The target is ThiS, a thiamine biosynthesis protein from Clostridia, and the binder is a 122-residue nanobody.

Target sequence: MEVTIRATGIVRDYFPPGQDRITVRLDRPLTVKEILVEKLGINPDVLMAVLVDGRYRSRDYVLAGGEEITLVPPLGGG

Starting nanobody: EVQLQASGGGLVQAGGSLRLSCAASGSARLSGVAAWYRQSPGKERELVAKSEHGRTTYADSVKGRFTISNDAAKNTVDLQMNSLKPEDTAVYYCNAYVFILRSGVPVLDDVWGQGTQVTVSS

Computed backbone of the complex, before any changes:
């Protein structure tokens, strides 16, 4: 199973240059928080919000595969 | 399957230094999340050092003596080990998340290197 993660703004700095999306393979259901912390090294508290398939979800939302996650960066000058 | 190449181990006297290096293949790029683990005989594998985009975490037993660093140009994560003690004797393993840069959307994957032996004599 796998999910796609999209990022904009400063969150793109965690992705390869020129890329705004990545694929992450799941060997079991994981929460959004688990993927962010364990696989990407992103502190979930720096995000304004998380979208799963276009809908706001908590960072505790469990992913089962096939979802598209959007990481919404904080607003403002930095 | 993508693997990390670990090197730099060896035999050294107590108080000495070694630098371990862990390289990703040219088809993979280190993401900025990487770690070194070690395993001594009769013990479980333990975390030694972790780097998360420059934020570092160290086991208490190595703080002040070991330094983890990334080198994006060489696509490596290194562990500088200073003031080595016999208790540091172990097989050292690197682990990292890498982006696999094939066609299409990059795939993030968790990969390990083979172990490299570090032996510190009295």
């Amino acid at each position: 199973m796998e999910v796609t993660i999209r990022a904009t703004g400063i969150v793109r700095d965690y992705f390869p240059p020129g890329q705004d999306r990545i694929t992450v393979r799941l060997d079991r259901p994981l929460t959004v928080k688990e993927i962010l912390v364990e696989k990407l090294g992103i502190n979930p508290d720096v995000l304004m919000a998380v979208l799963v398939d276009g809908r706001y979800r908590s960072r505790d939302y469990v992913l089962a595969g096939g979802e598209e996650i959007t990481l919404v960066p904080p607003l403002g000058g930095g | 399957e993508v693997q990390l190449q670990a090197s730099g181990g060896g035999l050294v006297q107590a108080g000495g230094s070694l630098r371990l290096s862990c390289a990703a293949s040219g088809s993979a790029r280190l993401s900025g999340v990487a770690a070194w683990y070690r395993q001594s005989p009769g013990k479980e594998r333990e975390l030694v050092a972790k780097s998360e985009h420059g934020r570092t975490t160290y086991a208490d037993s190595v703080k002040g003596r070991f330094t983890i660093s990334n080198d994006a140009a060489k696509n490596t994560v290194d562990l500088q080990m200073n003031s080595l003690k016999p208790e540091d004797t172990a097989v050292y393993y690197c682990n990292a998340y890498v982006f696999i840069l094939r066609s299409g959307v990059p795939v993030l994957d968790d990969v390990w290197g083979q172990g490299t032996q570090v032996t510190v004599s009295s």

The site on the target comprises a strand from Arg21 to Arg25, a neighbouring patch around Tyr14 and Pro16, and a helical stretch from Val37 to Leu40 that leads into Gly41. The nanobody's CDR3 loop runs along the strand, while CDR1 and CDR2 meet the end of the helix.

All structures and effects here come from computation, and none has been confirmed by experiment. Each mutant is built on the baseline, the best design so far, and compared with it. Numbering is sequential along each chain, and residues belong to the nanobody unless identified as the target's.

## Mutant 1: Arg55 and Leu108

What do p.Arg55Ser and p.Leu108Pro mean for binding? Predicted binding is greatly reduced, so the starting design stays.

In the baseline, Arg55 hydrogen-bonds to the backbone of target Gly41. Leu108 pairs backbones with target Thr23 and rests against target Val24, Lys39 and Leu40. The mutant cannot be placed reliably. Proline lacks a backbone NH and may break the pairing, though the serine could also contribute.

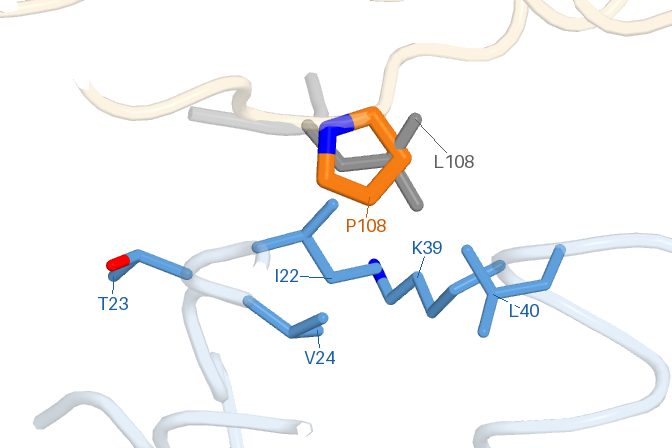
The p.Leu108Pro substitution is shown near target Thr23, Val24 and Leu40, with the old side chain gray, the new one orange and target residues blue. Dashes in these pictures mark polar contacts in a single prediction; a bond that most other predictions lack is treated as absent in the text.

## Mutant 2: His53 and Arg102

Should we worry about p.His53Arg with p.Arg102Glu? No, binding is predicted to improve, and both substitutions enter the baseline.

Arg53 keeps histidine's contacts with target Tyr14, Leu40 and Gly41 and adds a hydrogen bond to the target Tyr14 backbone, plausibly through its longer reach. Ser31 gains a bond to the target Lys39 backbone, while Arg55 loses its bond. Position 102 makes no lasting contact, so Arg53 is the likelier cause.

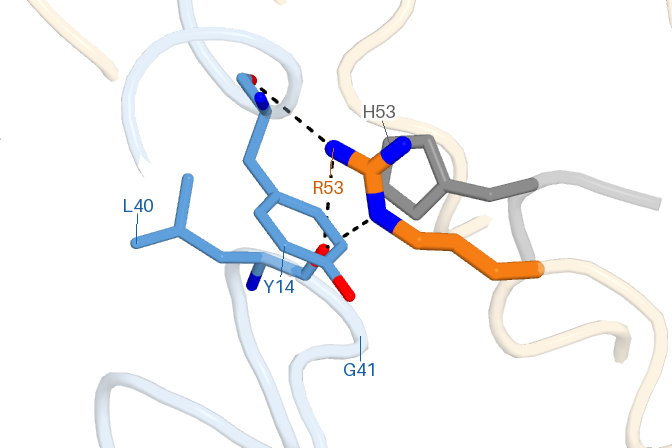
Target Tyr14, Leu40 and Gly41 are drawn with p.His53Arg.

## Mutant 3: Leu101 and Gly104

Are p.Leu101Thr and p.Gly104Ser expected to raise or lower affinity? Neither is expected, and the baseline stands.

Position 101 has no stable partner before or after, and serine, like glycine, only grazes target Gln19.

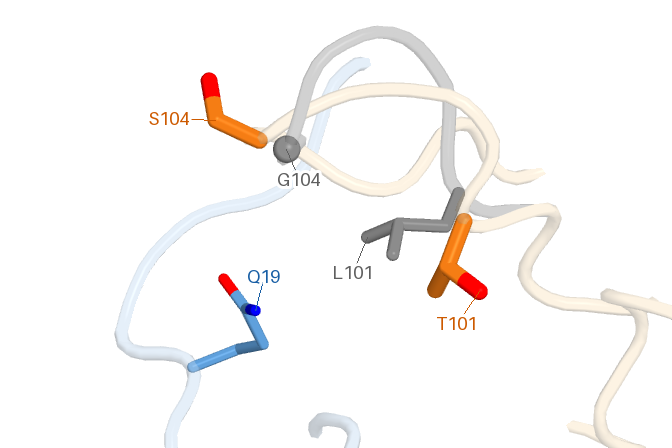
Here p.Gly104Ser and p.Leu101Thr appear with target Gln19.

## Mutant 4: Ser31 and Glu52

Do p.Ser31Glu and p.Glu52Ile make a stronger binder? No, it is predicted to bind about as well, and neither is kept.

Glu31 gives up serine's bond to target Lys39, while Ile52 settles against target Gly41, which glutamate only brushed. The loss and gain may cancel, or both may be minor.

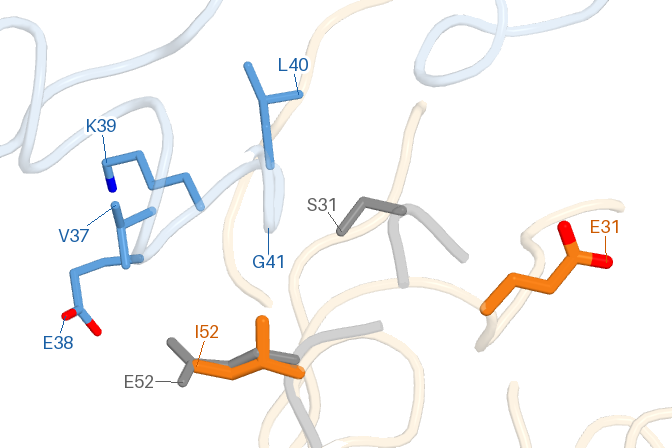
Target Val37 through Gly41 accompany p.Glu52Ile and p.Ser31Glu.

## Mutant 5: Glu102 and Gly104

Which way does affinity move with p.Glu102Gln and p.Gly104Tyr? Computed affinity stays about level, so the baseline remains.

Position 102 still finds no steady partner, and even a tyrosine ring at 104 hardly reaches target Gln19.

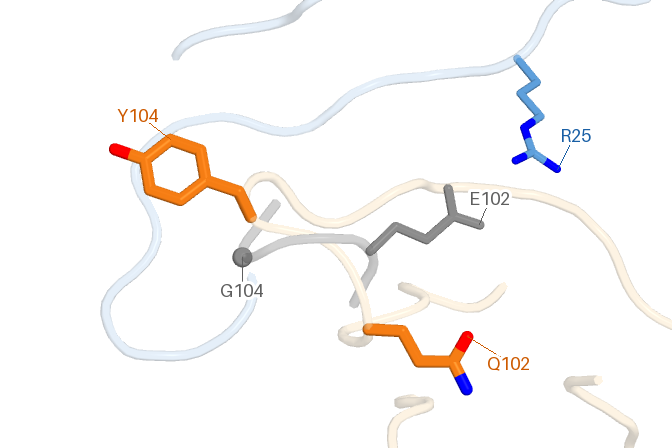
This view shows p.Gly104Tyr and p.Glu102Gln with target Arg25.

## Mutant 6: Tyr97 and Phe99

Do p.Tyr97Pro and p.Phe99Tyr leave affinity unchanged? No, predicted affinity increases, and this becomes the baseline.

Pro97 loses tyrosine's hydrogen bond to target Lys39 but still lies against it. Tyr99 stays on target Pro16 and Ile22, trading contact with target Leu40 for a bond to the target Tyr14 backbone. Further along, Leu108 pairs backbones with target Arg25, Asp109 leans on that arginine, and Asp110 forms a salt bridge with target Lys39. The loop may be better seated overall, although neither substitution is tested alone.

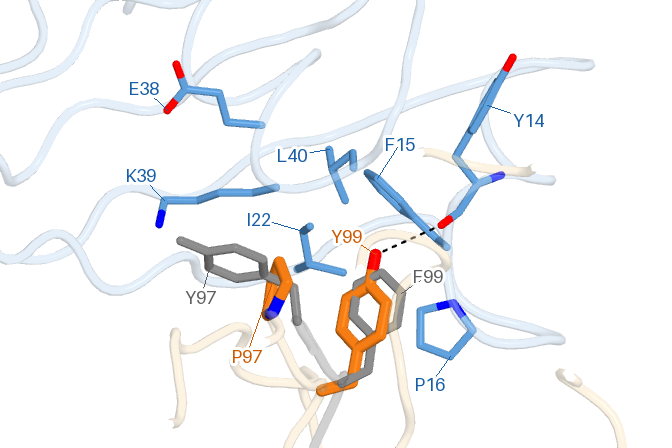
Here p.Phe99Tyr and p.Tyr97Pro appear with target Tyr14, Pro16, Ile22 and Lys39.

## Mutant 7: Arg29 and Tyr99

How do p.Arg29Tyr and p.Tyr99Phe affect binding? Modelled binding is essentially unaltered, and the baseline holds.

Position 29 shifts from target Pro17 to Pro16. Phe99 loses the bond to target Tyr14 but regains target Leu40. This suggests that the hydroxyl is dispensable and that Pro97 may matter more to the previous gain.

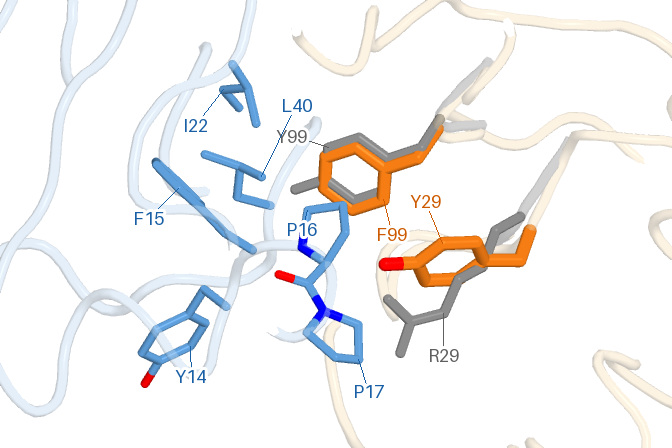
Target Tyr14, Pro16, Pro17 and Leu40 are drawn with p.Tyr99Phe and p.Arg29Tyr.

## Mutant 8: Arg53 and Leu108

Are p.Arg53Asn and p.Leu108Glu cause for concern? Yes, binding is predicted to worsen sharply, and both are dropped.

No dependable complex emerges. Asparagine may be too short to bridge the backbones of target Tyr14 and Leu40 as arginine does, and glutamate puts a charge where leucine meets the target's nonpolar Val24 and Leu40.

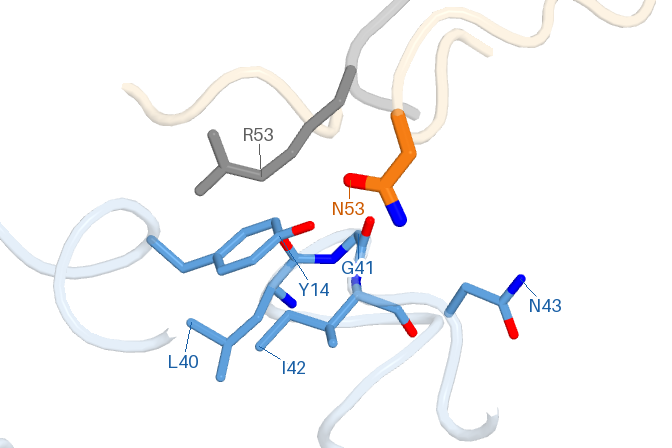
The p.Arg53Asn substitution is laid onto the baseline pose near target Tyr14, Leu40 and Gly41.

## Mutant 9: Tyr99 and Asp109

Should p.Tyr99Phe with p.Asp109Pro enhance or reduce affinity? It is expected to reduce it, so the baseline stays.

Phe99 makes the same trade as in mutant 7, where it is tolerated, which points to the proline. Pro109 forfeits aspartate's salt bridge to target Arg25, and Leu108 loses its backbone bond to that residue. A new bridge from Glu102 to the same arginine apparently does not compensate.

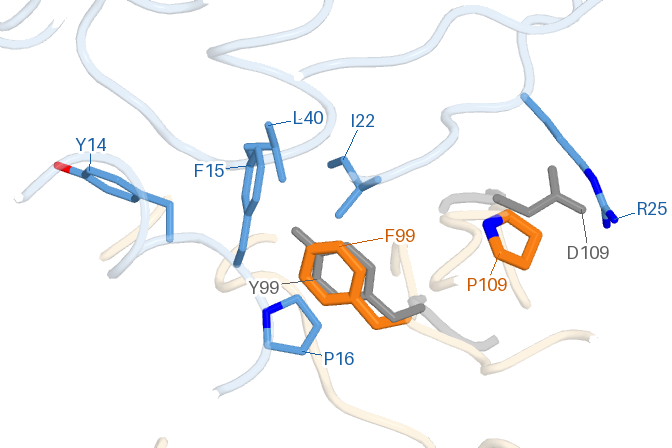
This view shows p.Tyr99Phe and p.Asp109Pro with target Tyr14, Ile22 and Arg25.

## Mutant 10: Arg29 and Leu101

Is the nanobody a stronger binder with p.Arg29Thr and p.Leu101Lys? No, predicted binding is much the same, and the pair is set aside.

Contacts from Arg29 to target Pro17 and from Leu101 to target Pro16 both disappear, so they probably contribute little.

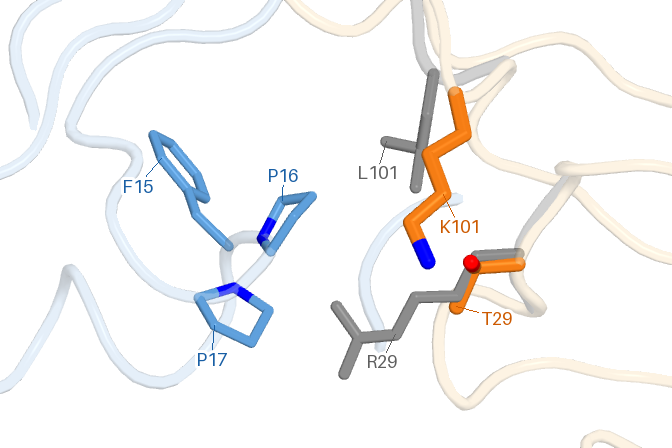
Target Phe15, Pro16 and Pro17 accompany p.Arg29Thr and p.Leu101Lys.

## Mutant 11: Leu108 and Asp109

Where does affinity go with p.Leu108Lys and p.Asp109Glu? The prediction moves steeply downward, and the baseline is retained.

The mutant's position on the target is uncertain. Glu109 preserves the charge that pairs with target Arg25, so suspicion falls mainly on lysine, whose charge should suit leucine's nonpolar surroundings poorly.

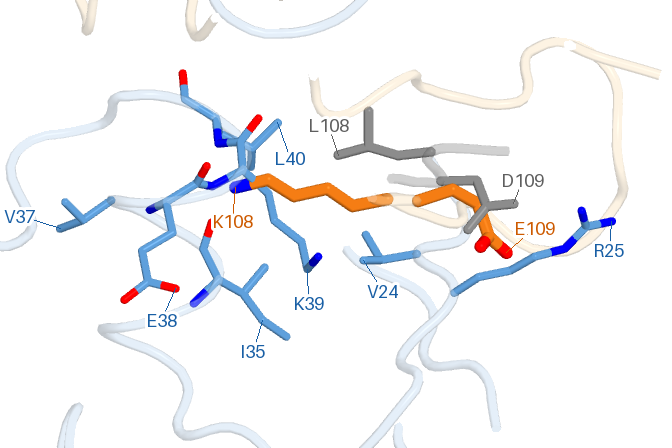
Here p.Leu108Lys and p.Asp109Glu are overlaid on the baseline pose with target Val24, Arg25, Lys39 and Leu40.

## Mutant 12: Ser31 and Glu52

Does affinity stay the same with p.Ser31Leu and p.Glu52Asp? No, computed affinity drops far below the baseline, and neither is kept.

Leu31 exchanges the bond to target Lys39 for packing against target Pro16 and Leu40, and Asp52 meets target Gly41. Meanwhile Val33 leaves target Glu38 and Leu40, and Tyr99 loses its hydrogen bond. Since mutant 4 tolerates losing the serine's bond, leucine displacing its neighbours is a more plausible explanation.

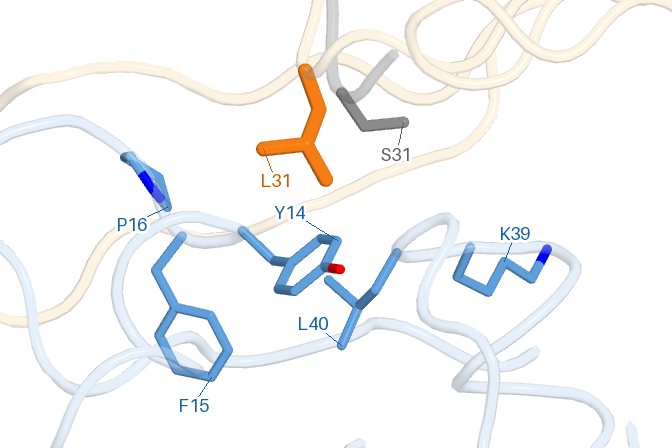
The p.Ser31Leu substitution is shown with target Pro16, Lys39 and Leu40.

## Mutant 13: Tyr99 and Pro106

What follows for binding from p.Tyr99Asn and p.Pro106Ile? Predicted binding is much reduced, leaving the baseline in place.

Both original residues lie against target Pro16 and Ile22, and Pro106 pairs backbones with target Thr23. The mutant yields no trustworthy arrangement. Small, polar asparagine probably cannot replace the aromatic ring, though isoleucine may share the blame.

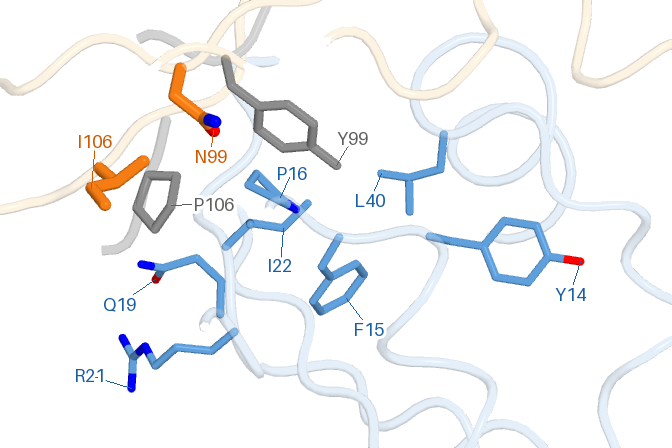
Target Pro16, Gln19 and Ile22 are drawn with p.Pro106Ile and p.Tyr99Asn.

## Mutant 14: Gly104 and Leu108

Should we worry about p.Gly104Thr with p.Leu108Pro? Yes, binding is predicted to be far worse, and both are discarded.

Again the complex cannot be modelled with confidence. Position 104 tolerates serine and tyrosine, so proline is the likely cause, disrupting the backbone pairing with target Thr23 and Arg25 and removing leucine's packing.

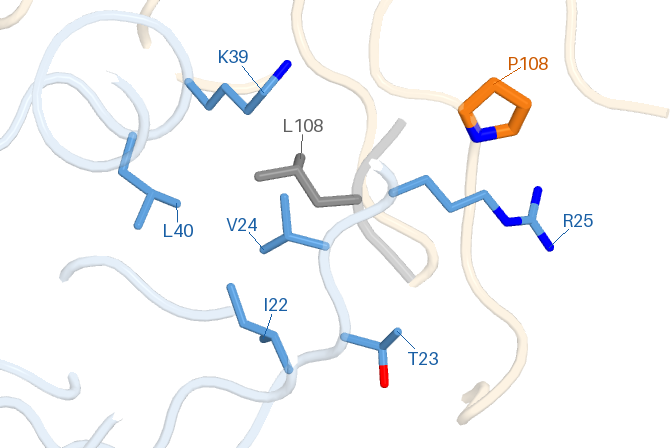
The p.Leu108Pro substitution is laid onto the baseline pose beside target Thr23, Val24 and Arg25.

## Mutant 15: Glu52 and Pro106

Are p.Glu52Arg and p.Pro106Val expected to raise or lower affinity? They are expected to raise it, and both join the baseline.

Glu52 only skims target Val37, whereas Arg52 forms a salt bridge with target Glu38. Val106 loses target Pro16 but keeps the contacts with target Gln19, Ile22 and Thr23. Glu102 also gains a bridge to target Arg25, while Val105 leaves the strand. Better charge matching is a reasonable explanation, though the substitutions are not separated.

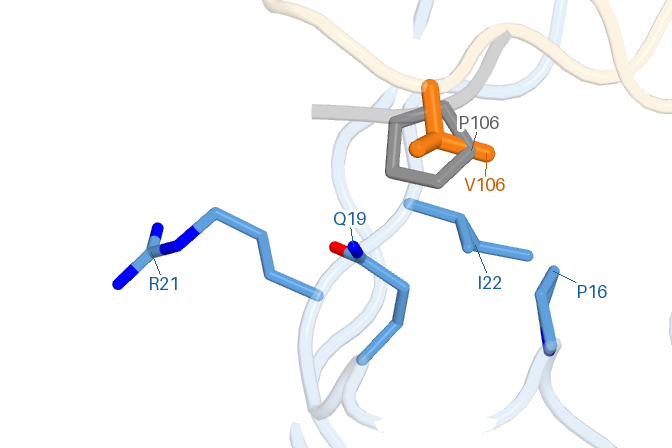
This view shows p.Pro106Val with target Pro16, Gln19, Arg21 and Ile22.

## Mutant 16: Ser31 and Val33

Do p.Ser31Thr and p.Val33Gln give a stronger binder? No, it is predicted to be much weaker, so the baseline stands.

Thr31 preserves the bond to target Lys39. Val33 covers target Glu38 through Leu40, but Gln33 shifts to target Lys39 through Gly41. Arg53 and Arg55, which both contact that glycine in this baseline, lose it. The longer, polar glutamine may crowd them out.

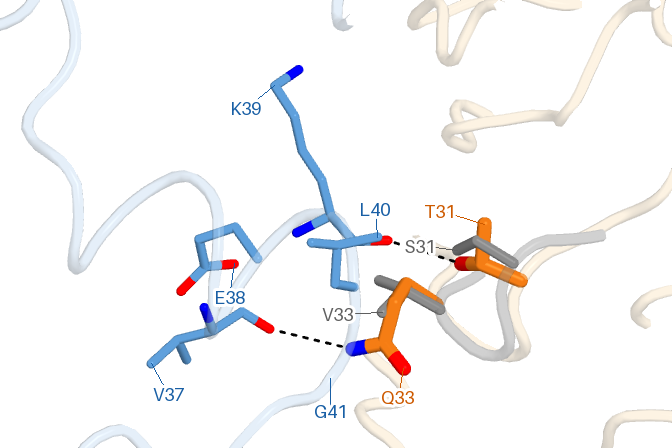
Target Val37 through Gly41 accompany p.Val33Gln and p.Ser31Thr.

## Mutant 17: Asp109 and Asp110

Which way does affinity move with p.Asp109Arg and p.Asp110Arg? Predicted affinity falls heavily, and the aspartates stay.

The aspartates form salt bridges with target Arg25 and Lys39, respectively. Arginines would face like charges, which may explain why no convincing complex forms.

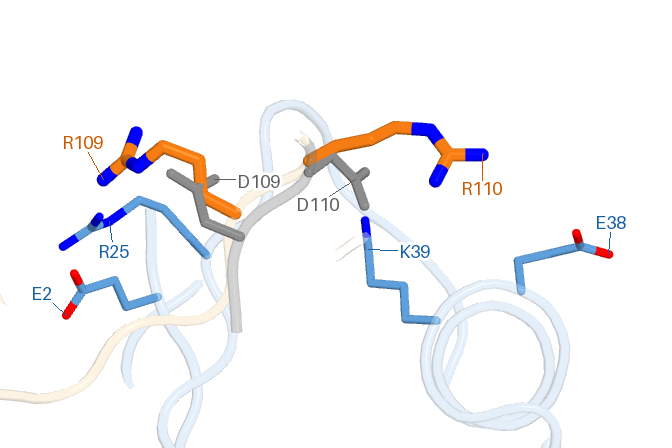
Here p.Asp110Arg and p.Asp109Arg are overlaid on the baseline pose with target Arg25, Glu38 and Lys39.

## The resulting design

The best design is mutant 15, which carries p.Glu52Arg, p.His53Arg, p.Tyr97Pro, p.Phe99Tyr, p.Arg102Glu and p.Pro106Val. It is predicted to bind far better than the start, and its interface is modelled with confidence.

Final sequence: EVQLQASGGGLVQAGGSLRLSCAASGSARLSGVAAWYRQSPGKERELVAKSRRGRTTYADSVKGRFTISNDAAKNTVDLQMNSLKPEDTAVYYCNAPVYILESGVVVLDDVWGQGTQVTVSS

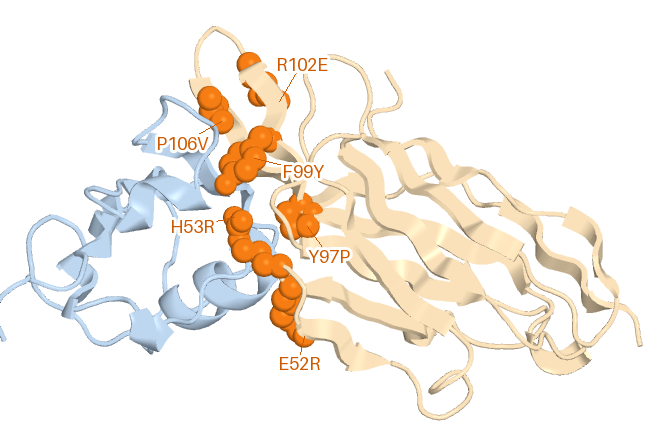
The whole final complex shows the target in pale blue and the nanobody in pale orange, with side chains that differ from the start as orange spheres.

## What this target wants

The predictions favor a CDR3 that pairs its backbone with target Thr23 and Arg25 through positions 106 and 108, with leucine at 108 against target Val24 and Leu40. They also favor an aromatic ring at 99 alongside Pro97, a compact nonpolar residue at 33, and an arginine at 53 that reaches the target's backbone. Around this core, they favor complementary charges: Lys50 and Arg52 for target Glu38, Glu102 and Asp109 for target Arg25, and Asp110 for target Lys39.

Because substitutions come in pairs, individual roles remain inferences. With that caution, the predictions argue against proline or a charge at 108, proline at 109, arginines at 109 and 110, asparagine at 53 or 99, leucine at 31 and glutamine at 33. Positions 29, 101 and 104 appear tolerant but show no predicted gain.